User: The target is a TrmB N-terminal domain-containing transcription regulator protein from Thermoplasmata: MFTWIFGENPFVKVLDFMTDHLDYDYSVSDIAEYSEVSRPSVYRVLPALLEKGIIAKTREVGNSTMYKLDTGNSVVRQMLKFDFELSRLIAESEKVPQATVQKTSAKKNARPQTRHSGVATFS

The starting binder is a nanobody: QVQLVESGGGLVQAGGSLRLSCAASGFTTRVHNRYWYRQAPGKEREWVAAIMVVLDITEYADSVKGRFTISRDNAKNTVYLQMNSLKPEDTAVYYCYVFQGRQYWGQGTQVTVSA

This is the structural model for those sequences.
């Protein structure tokens, strides 16, 4: 959603990924892979997101720090509401496709890989 | 394959009820926002109802407030639209919609309300 309105820069791509995958925590490597942003760029983006309380550190898994969207933060809750309302406005565009099945980028819907070892399950 | 599948449509007399379902599958995470739209013959598609699971928000178009109720089953990644006190003007194809990286639309389910 945020990439649709704000563009495809590393900050927006990471934010968009974390917002779409709010049920799980992710390592820097996961974030880089699934948001399609280089690891150095993720390391540059994360401090601002942490400082603003948009993401939070959740746990350590081996040598990896895990990060998650902080849905308890009031700014984050407003961002999620904005995303909710913008998605409706996009649906009301005259250019909306009618297809019942659309091919998706697997990277936008990525789940944590098994080598993260954390039990982060959802249906 | 990412899919949205609507079901529960049919023919019903005015004043009757139907419950529509929208099952989401193939998404790697829970779908947090779900939208119902409808399109009657010769008319533009219009928004009907929406649910945002994380903030527990439901919203309705004025034309359906008090008659339609949206609900969810998170374990099944499914939302429902309970449609009560149906009117002939509710006749339409009802679509489930999600935006997650891009737009996803279901095939639609026909609802026909006879006078």
């Amino acid at each position: 959603m945020f990439t649709w309105i704000f563009g495809e820069n590393p900050f927006v791509k990471v934010l968009d990924f974390m917002t779409d995958h709010l049920d799980y925590d992710y390592s820097v490597s996961d974030i880089a892979e699934y948001s399609e942003v280089s690891r150095p760029s993720v390391y540059r983006v994360l401090p601002a997101l942490l400082e603003k309380g948009i993401i939070a550190k959740t746990r350590e898994v081996g040598n990896s720090t895990m990060y998650k969207l902080d849905t308890g933060n009031s700014v984050v809750r407003q961002m999620l509401k904005f995303d909710f309302e913008l998605s409706r406005l996009i649906a009301e565009s005259e250019k909306v496709p009618q297809a019942t099945v659309q091919k998706t980028s697997a990277k936008k819907n990525a789940r944590p890989q098994t080598r993260h070892s954390g039990v982060a399950t959802f249906s | 394959q990412v899919q949205l599948v609507e079901s529960g449509g049919g023919l019903v007399q005015a004043g009757g009820s139907l419950r529509l379902s929208c099952a989401a599958s193939g998404f790697t995470t829970r779908v947090h926002n779900r939208y119902w739209y409808r399109q009657a013959p010769g008319k533009e598609r219009e928004w009907v109802a929406a649910i945002m699971v994380v903030l527990d928000i439901t919203e309705y178009a004025d034309s359906v407030k008090g008659r339609f109720t949206i609900s969810r089953d998170n374990a099944k990644n499914t939302v429902y639209l309970q449609m009560n006190s149906l009117k002939p003007e509710d006749t339409a194809v009802y679509y489930c919609y999600v935006f997650q990286g891009r737009q996803y639309w279901g095939q639609g389910t026909q609802v026909t309300v006879s006078a």

Where do they meet?

Reply: All structures and outcomes here are computed, not measured, and numbering runs sequentially along each chain. The nanobody's Y35, Y37, Y97 and F99 cover a target helix bearing F84, S87, R88, I90 and A91. CDR1 also reaches the acidic target stretch D20–D23, while CDR2 lies near target R77–F84. Each variant is built on, and compared with, the best design so far, the incumbent.

User: Summarise the binding consequence of the nanobody mutation T28→P.

Reply: Predicted binding is essentially unaltered, so the starting design stays. In CDR1, T28 rests against target N109, whereas proline only grazes H21, K108 and N109. That threonine contact seems dispensable.

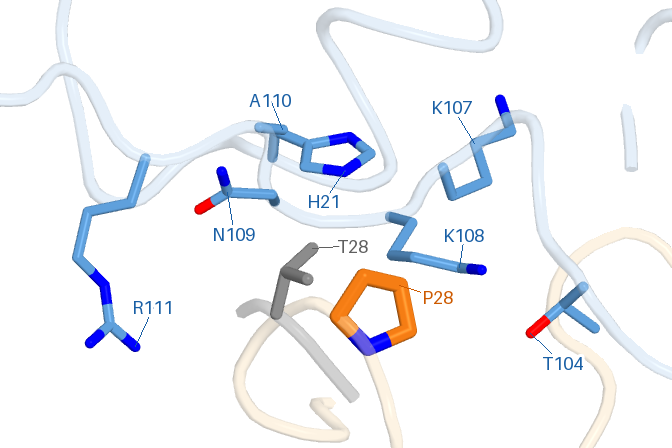
T28→P near target H21, K108 and N109, with the old side chain gray, the new one orange and target residues blue. Throughout, dashed lines are the polar contacts of just the one model drawn; a bond that most other predictions lack is treated as absent in the text.

User: Describe the change in predicted affinity from T29→S + N33→F + Y104→L.

Reply: Predicted affinity falls, and the incumbent stands. Binder residue 29 loosens from target H21, and CDR3 residue 104 loses target Q102. F33 adds target L80 and D83 to the asparagine's F84 contact, and the pose moves. The ring may be too bulky, but no mutation is isolated.

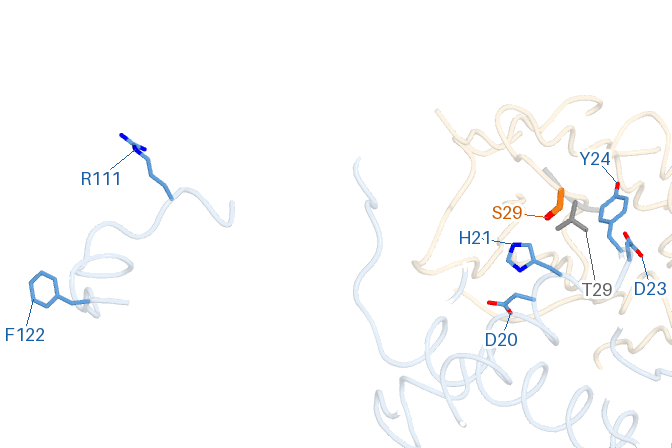
T29→S beside target D20, H21 and D23.

User: Is R30→M + H32→G likely to harm binding?

Reply: Yes, it is likely harmful, and is dropped. Binder R30's salt bridge to target D23 gives way to a backbone hydrogen bond, and glycine has no side chain to replace H32 against target L22. The nanobody repositions, gaining a T28 hydrogen bond to target H21, which apparently cannot compensate.

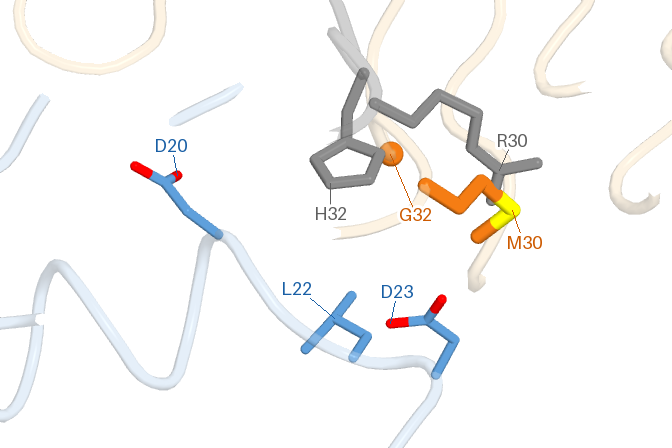
R30→M + H32→G near target D20, L22 and D23.

User: Predict the outcome of T28→K + Q103→D on complex formation.

Reply: Complex formation is predicted to be disfavoured, so neither is kept. K28 loses target N109, and D103 gives up glutamine's contacts with target I90 and V96. The pose changes, and binder Y37 loses its hydrogen bond to target E92. A short, charged aspartate plausibly suits those nonpolar neighbours poorly, though lysine may share the blame.

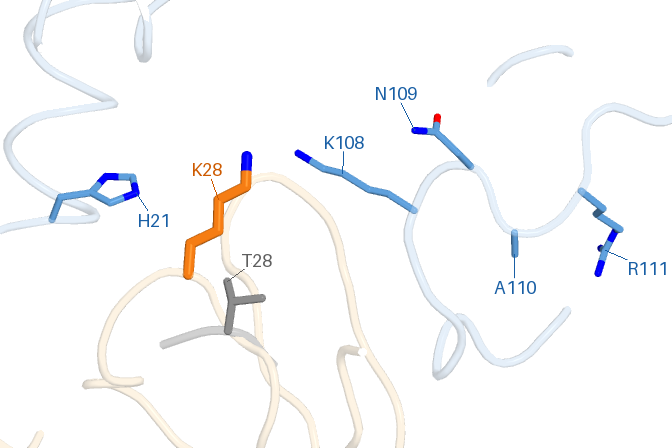
T28→K near target H21, K108 and N109.

User: Is binding worse or better with G101→S?

Reply: Neither, by prediction, and glycine stays. This CDR3 glycine only brushes target D20, while serine hydrogen-bonds to it through both backbone and side chain. The new bonds may merely replace bonds to water.

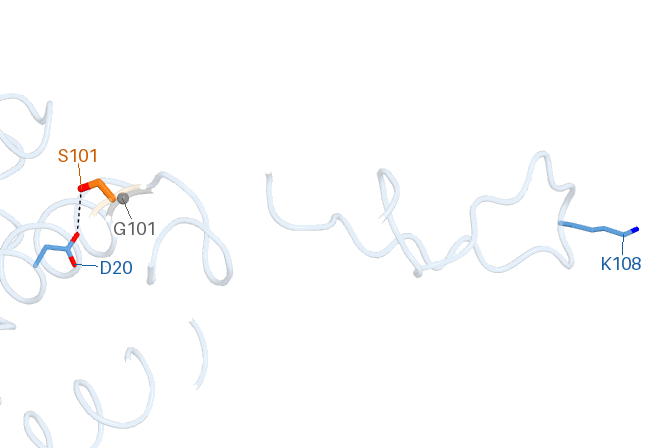
G101→S with target D20 and K108.

User: What does T28→P + Y97→F do to binding?

Reply: Modelled binding is about the same, leaving the incumbent in place. P28 trades target N109 for T121. F97 keeps target A91 but loses S87, including the hydroxyl's bond to its backbone. Other contacts with target I90 and E92 disappear, but binder R45 bonds to the backbone of target A91 and E94, perhaps offsetting the losses.

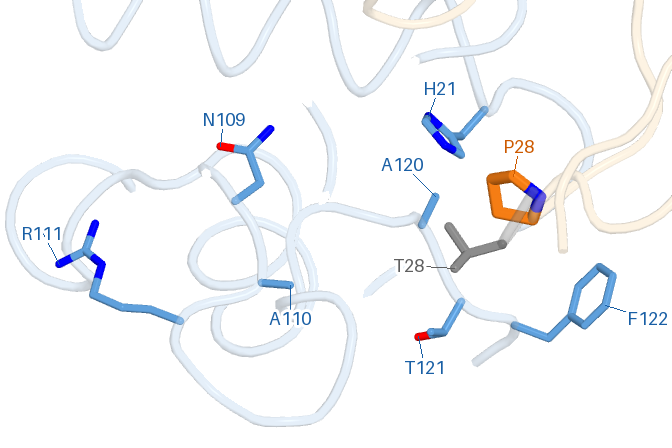
T28→P near target N109 and T121.

User: How does predicted affinity respond to R30→N + Y35→F?

Reply: It holds roughly steady, and the pair is not adopted. N30 hydrogen-bonds to target D23 in place of the salt bridge. F35 loses the bond to target F84's backbone but still lies against F84, S87 and R88, suggesting the ring matters more than the hydroxyl. In the shifted pose, binder T28 and H32 bond to target H21 and D23, respectively.

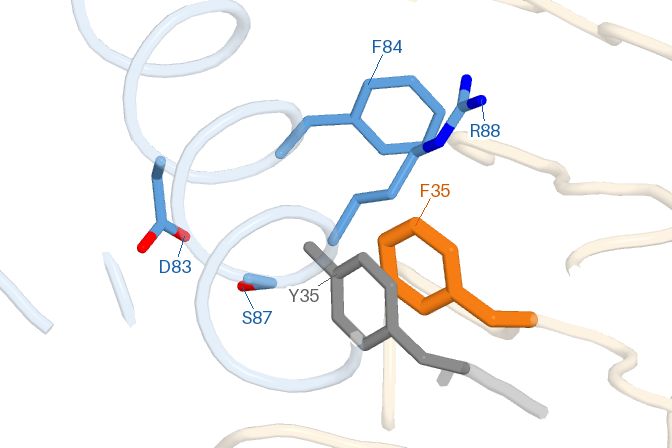
Y35→F among target F84, S87 and R88.

User: Would R30→A + L55→A + F99→L be harmful?

Reply: Yes, likely very harmful, and it is discarded. The incumbent has R30 paired with target D23, L55 against R77, and F99 against M1, S87 and I90. The variant has no reliable placement, so its contacts are unknown. Trimming side chains in all three CDRs probably removes too much support.

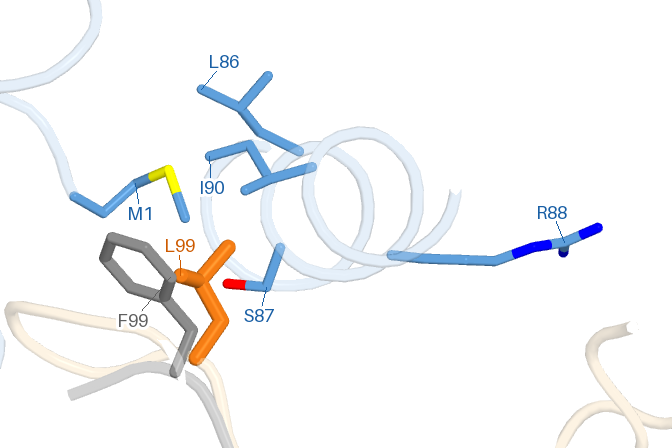
F99→L near target M1, S87 and I90, with the variant overlaid on the earlier pose.

User: What is expected of complex formation with F27→L + T28→I?

Reply: It should be largely unaffected, so the incumbent remains. Binder residue 27 makes no lasting target contact either way. Residue 28 moves from target N109 to H21 as the pose adjusts, apparently an even exchange.

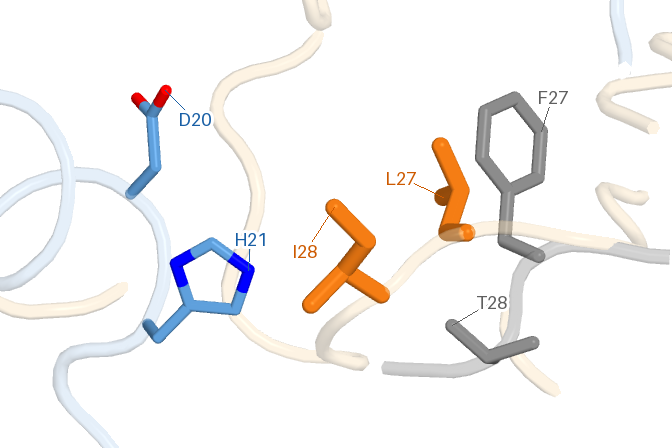
F27→L + T28→I near target D20 and H21, with the old binder overlaid on the new pose.

User: Is binding better or worse with T29→I + I51→Y + Y104→H?

Reply: Worse in the prediction, and it is set aside. I29 loses target H21, H104 loses Q102, and CDR2 residue 51 only skims F84 before and after. The pose shifts and binder V54 gains target L80, but the lost contacts may matter more.

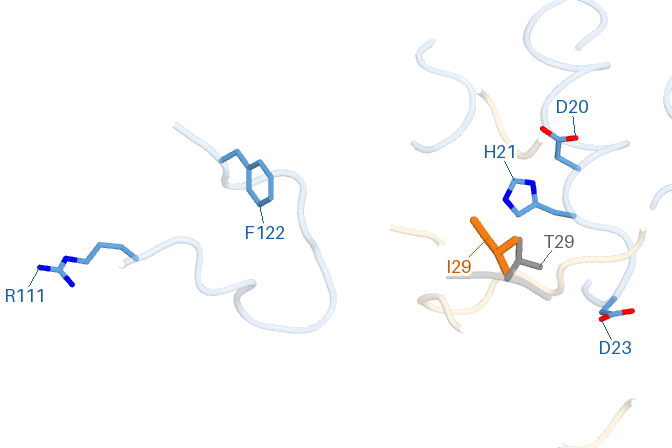
T29→I near target D20, H21 and D23.

User: Sum up the effect of T29→S + N33→Y + Y104→F.

Reply: Predicted binding is greatly reduced, so the incumbent holds. Y33 retains target F84 and adds a hydrogen bond to D83, but S29 loosens from H21 and F104 loses Q102. The nanobody moves, and its Y97 no longer rests against target S87. Crowding by a ring at 33 is again plausible, although 29 and 104 also change in both cases.

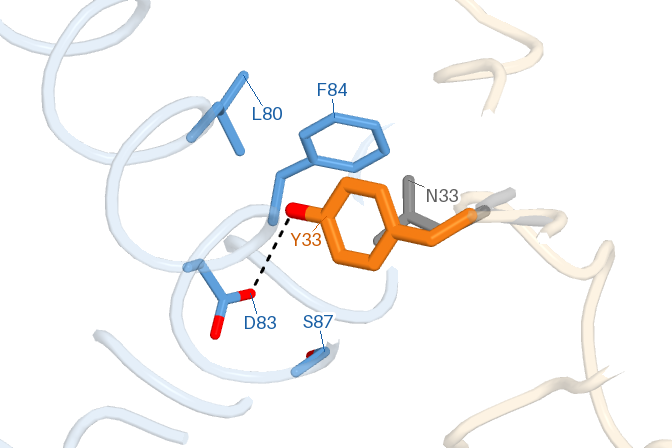
N33→Y near target D83, F84 and S87, with the old binder overlaid on the new pose.

User: What happens to predicted affinity with T29→S + H32→Y?

Reply: It rises, and this becomes the incumbent. S29 keeps target H21 and adds a hydrogen bond to D20's backbone. H32 simply touches target L22, whereas Y32 lies against L22 and D23, bonding to both backbones and to D23's side chain. A longer ring with a hydroxyl seems to suit this mixed nonpolar and acidic patch, though credit belongs to the pair.

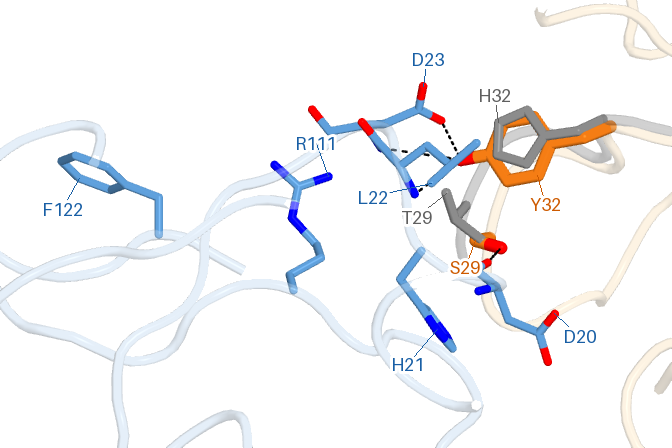
T29→S + H32→Y along target D20, H21, L22 and D23.

User: Is Y32→A + L55→N + I57→L likely to hurt?

Reply: Yes, a large loss is predicted, and the incumbent stays. A32 loses tyrosine's contacts with target L22 and D23. In CDR2, N55 leaves target R77 and K81, and L57 leaves K81. The pose changes and binder S29 releases target D20 and H21, so both loops appear to lose their hold.

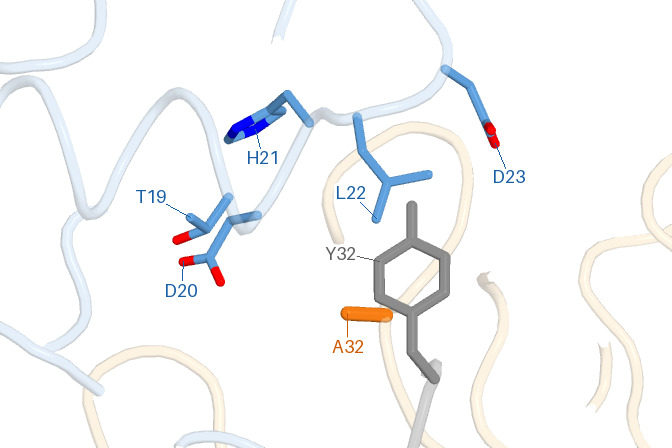
Y32→A near target D20, L22 and D23.

User: Predict how Q100→R affects complex formation.

Reply: Complex formation is predicted to be favoured, and R100 is carried forward. The CDR3 glutamine only grazes target D20 in the incumbent, while arginine lies against it and forms a salt bridge. Binder L55 loses target K81, but complementing the negative charge likely outweighs that.

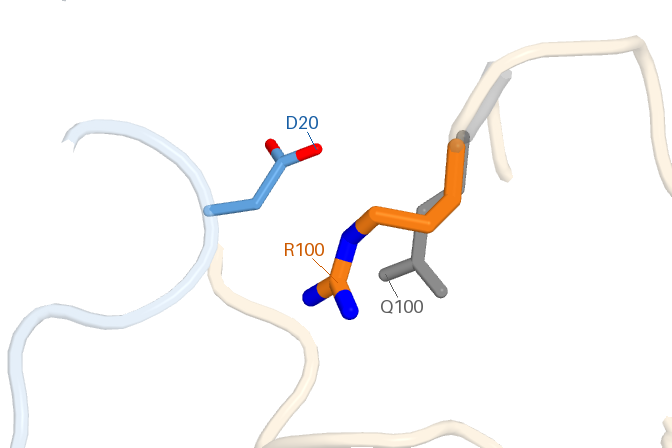
Q100→R beside target D20.

User: Worse or better with L55→V + E59→I + R100→W?

Reply: Computed binding is worse, so none is retained. V55 adds target L80 and K81 to R77, and I59 meets F84 while removing a negative charge near target E85. W100 still touches target D20 but cannot form the salt bridge. In the shifted pose, binder S29 and Y32 lose their bonds to the backbone of target D20 and L22, despite new bonds to D23 and R77. Losing arginine's charge is a plausible cause.

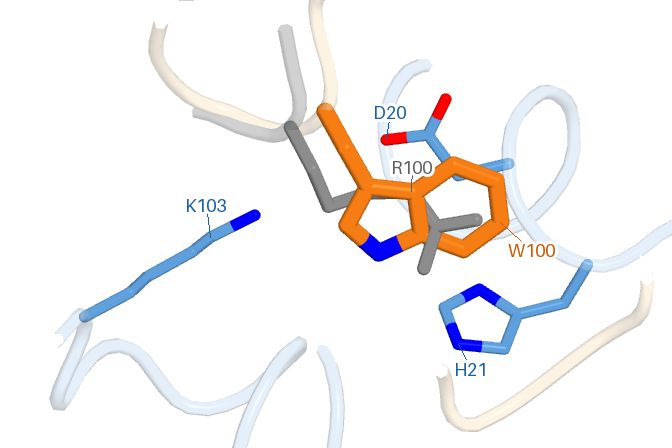
R100→W near target D20, H21 and K103.

User: What is the binding consequence of Y32→H + M52→N?

Reply: Predicted binding hardly changes, and the incumbent is kept. H32 retains target L22 but loses D20, D23 and the hydrogen bonds. N52 keeps target F84 and gives up L80, while binder L55 picks up L80 and K81. Either the changes offset each other or tyrosine's bonds matter less than they appear to.

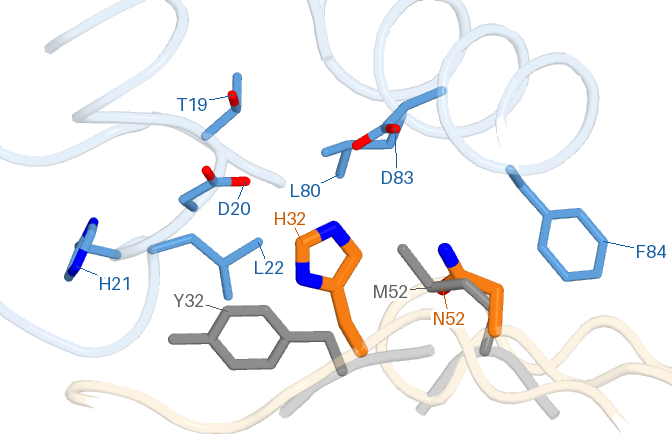
Y32→H + M52→N near target L22, L80 and F84.

User: Describe predicted affinity after T28→P + R34→W + M52→N.

Reply: Predicted affinity rises, and all three enter the incumbent. Residue 28 swaps a hydrogen bond to target H21 for a backbone-to-backbone bond with A110. N52 again leaves target L80, binder L55 gains L80 and K81, and binder Q103 bonds to target E94. Residue 34 has no stable target contact either way, so contacts cannot explain any role it has. Proline alone is neutral in the starting design, and no single mutation can be credited.

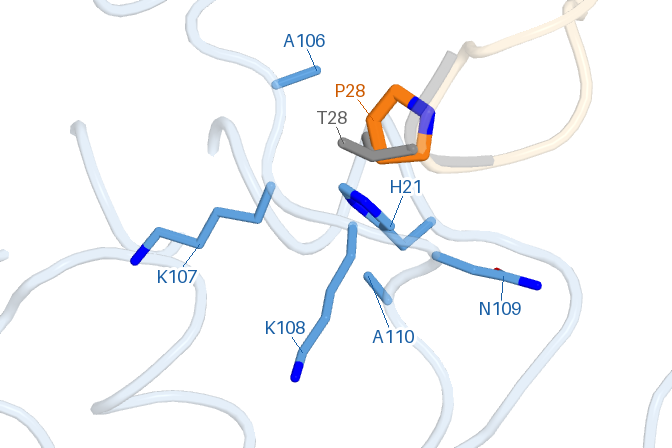
T28→P near target H21, N109 and A110.

User: Is Y32→L + N33→M + Y97→F likely to be harmful?

Reply: Yes, likely severely, and it is rejected. L32 still touches target D20 and L22 but loses the hydrogen bonds, M33 adds D83 to F84, and F97 loses S87. Binder S29, Y37 and F99 also lose contacts with target H21, E92 and S87, respectively. Other variants tolerate losing either hydroxyl, so suspicion falls on the larger residue 33, leucine at 32, or the combination.

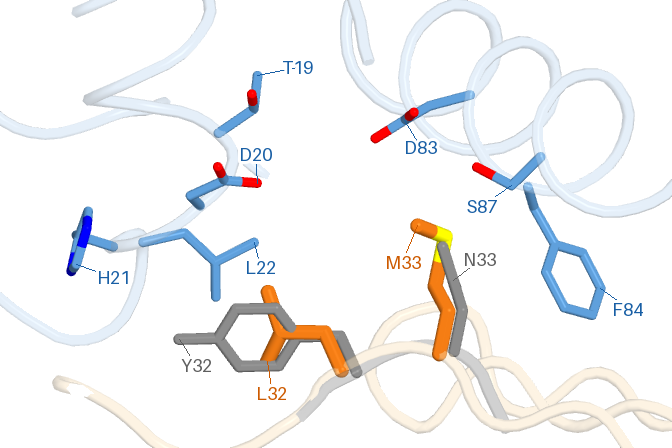
Y32→L + N33→M near target D20, L22, D83 and F84.

User: Which design is best overall?

Reply: The one carrying T28→P + T29→S + H32→Y + R34→W + M52→N + Q100→R. It is predicted to bind far better than the start, with a confidently modelled interface: QVQLVESGGGLVQAGGSLRLSCAASGFPSRVYNWYWYRQAPGKEREWVAAINVVLDITEYADSVKGRFTISRDNAKNTVYLQMNSLKPEDTAVYYCYVFRGRQYWGQGTQVTVSA

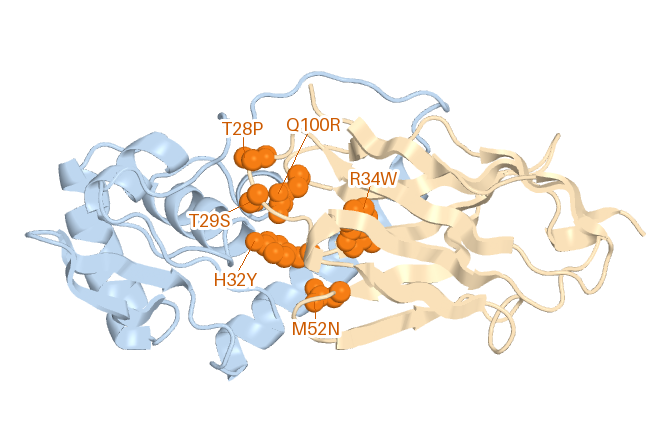
The final complex, with the target pale blue, the binder pale orange and the mutated side chains as orange spheres.

User: What does this target want from a binder?

Reply: The predictions favour aromatic cover of the target's F84–A91 helix by binder Y35, Y37, Y97 and F99, with nonpolar L55 against target R77, L80 and K81. The target's D20–D23 stretch favours positive charge and hydrogen-bond donors. Binder R100 opposite D20 is the clearest single gain, supported by S29, a polar residue such as arginine at 30, and tyrosine or histidine at 32.

Binder position 28 is fairly permissive, and asparagine suits 52. Always judged alongside other mutations, the predictions discourage enlarging N33, cutting residue 32 down to glycine or alanine, shortening L55, placing aspartate at 103 and replacing Y104. Added contacts do not reliably improve predicted binding, especially when established ones are lost.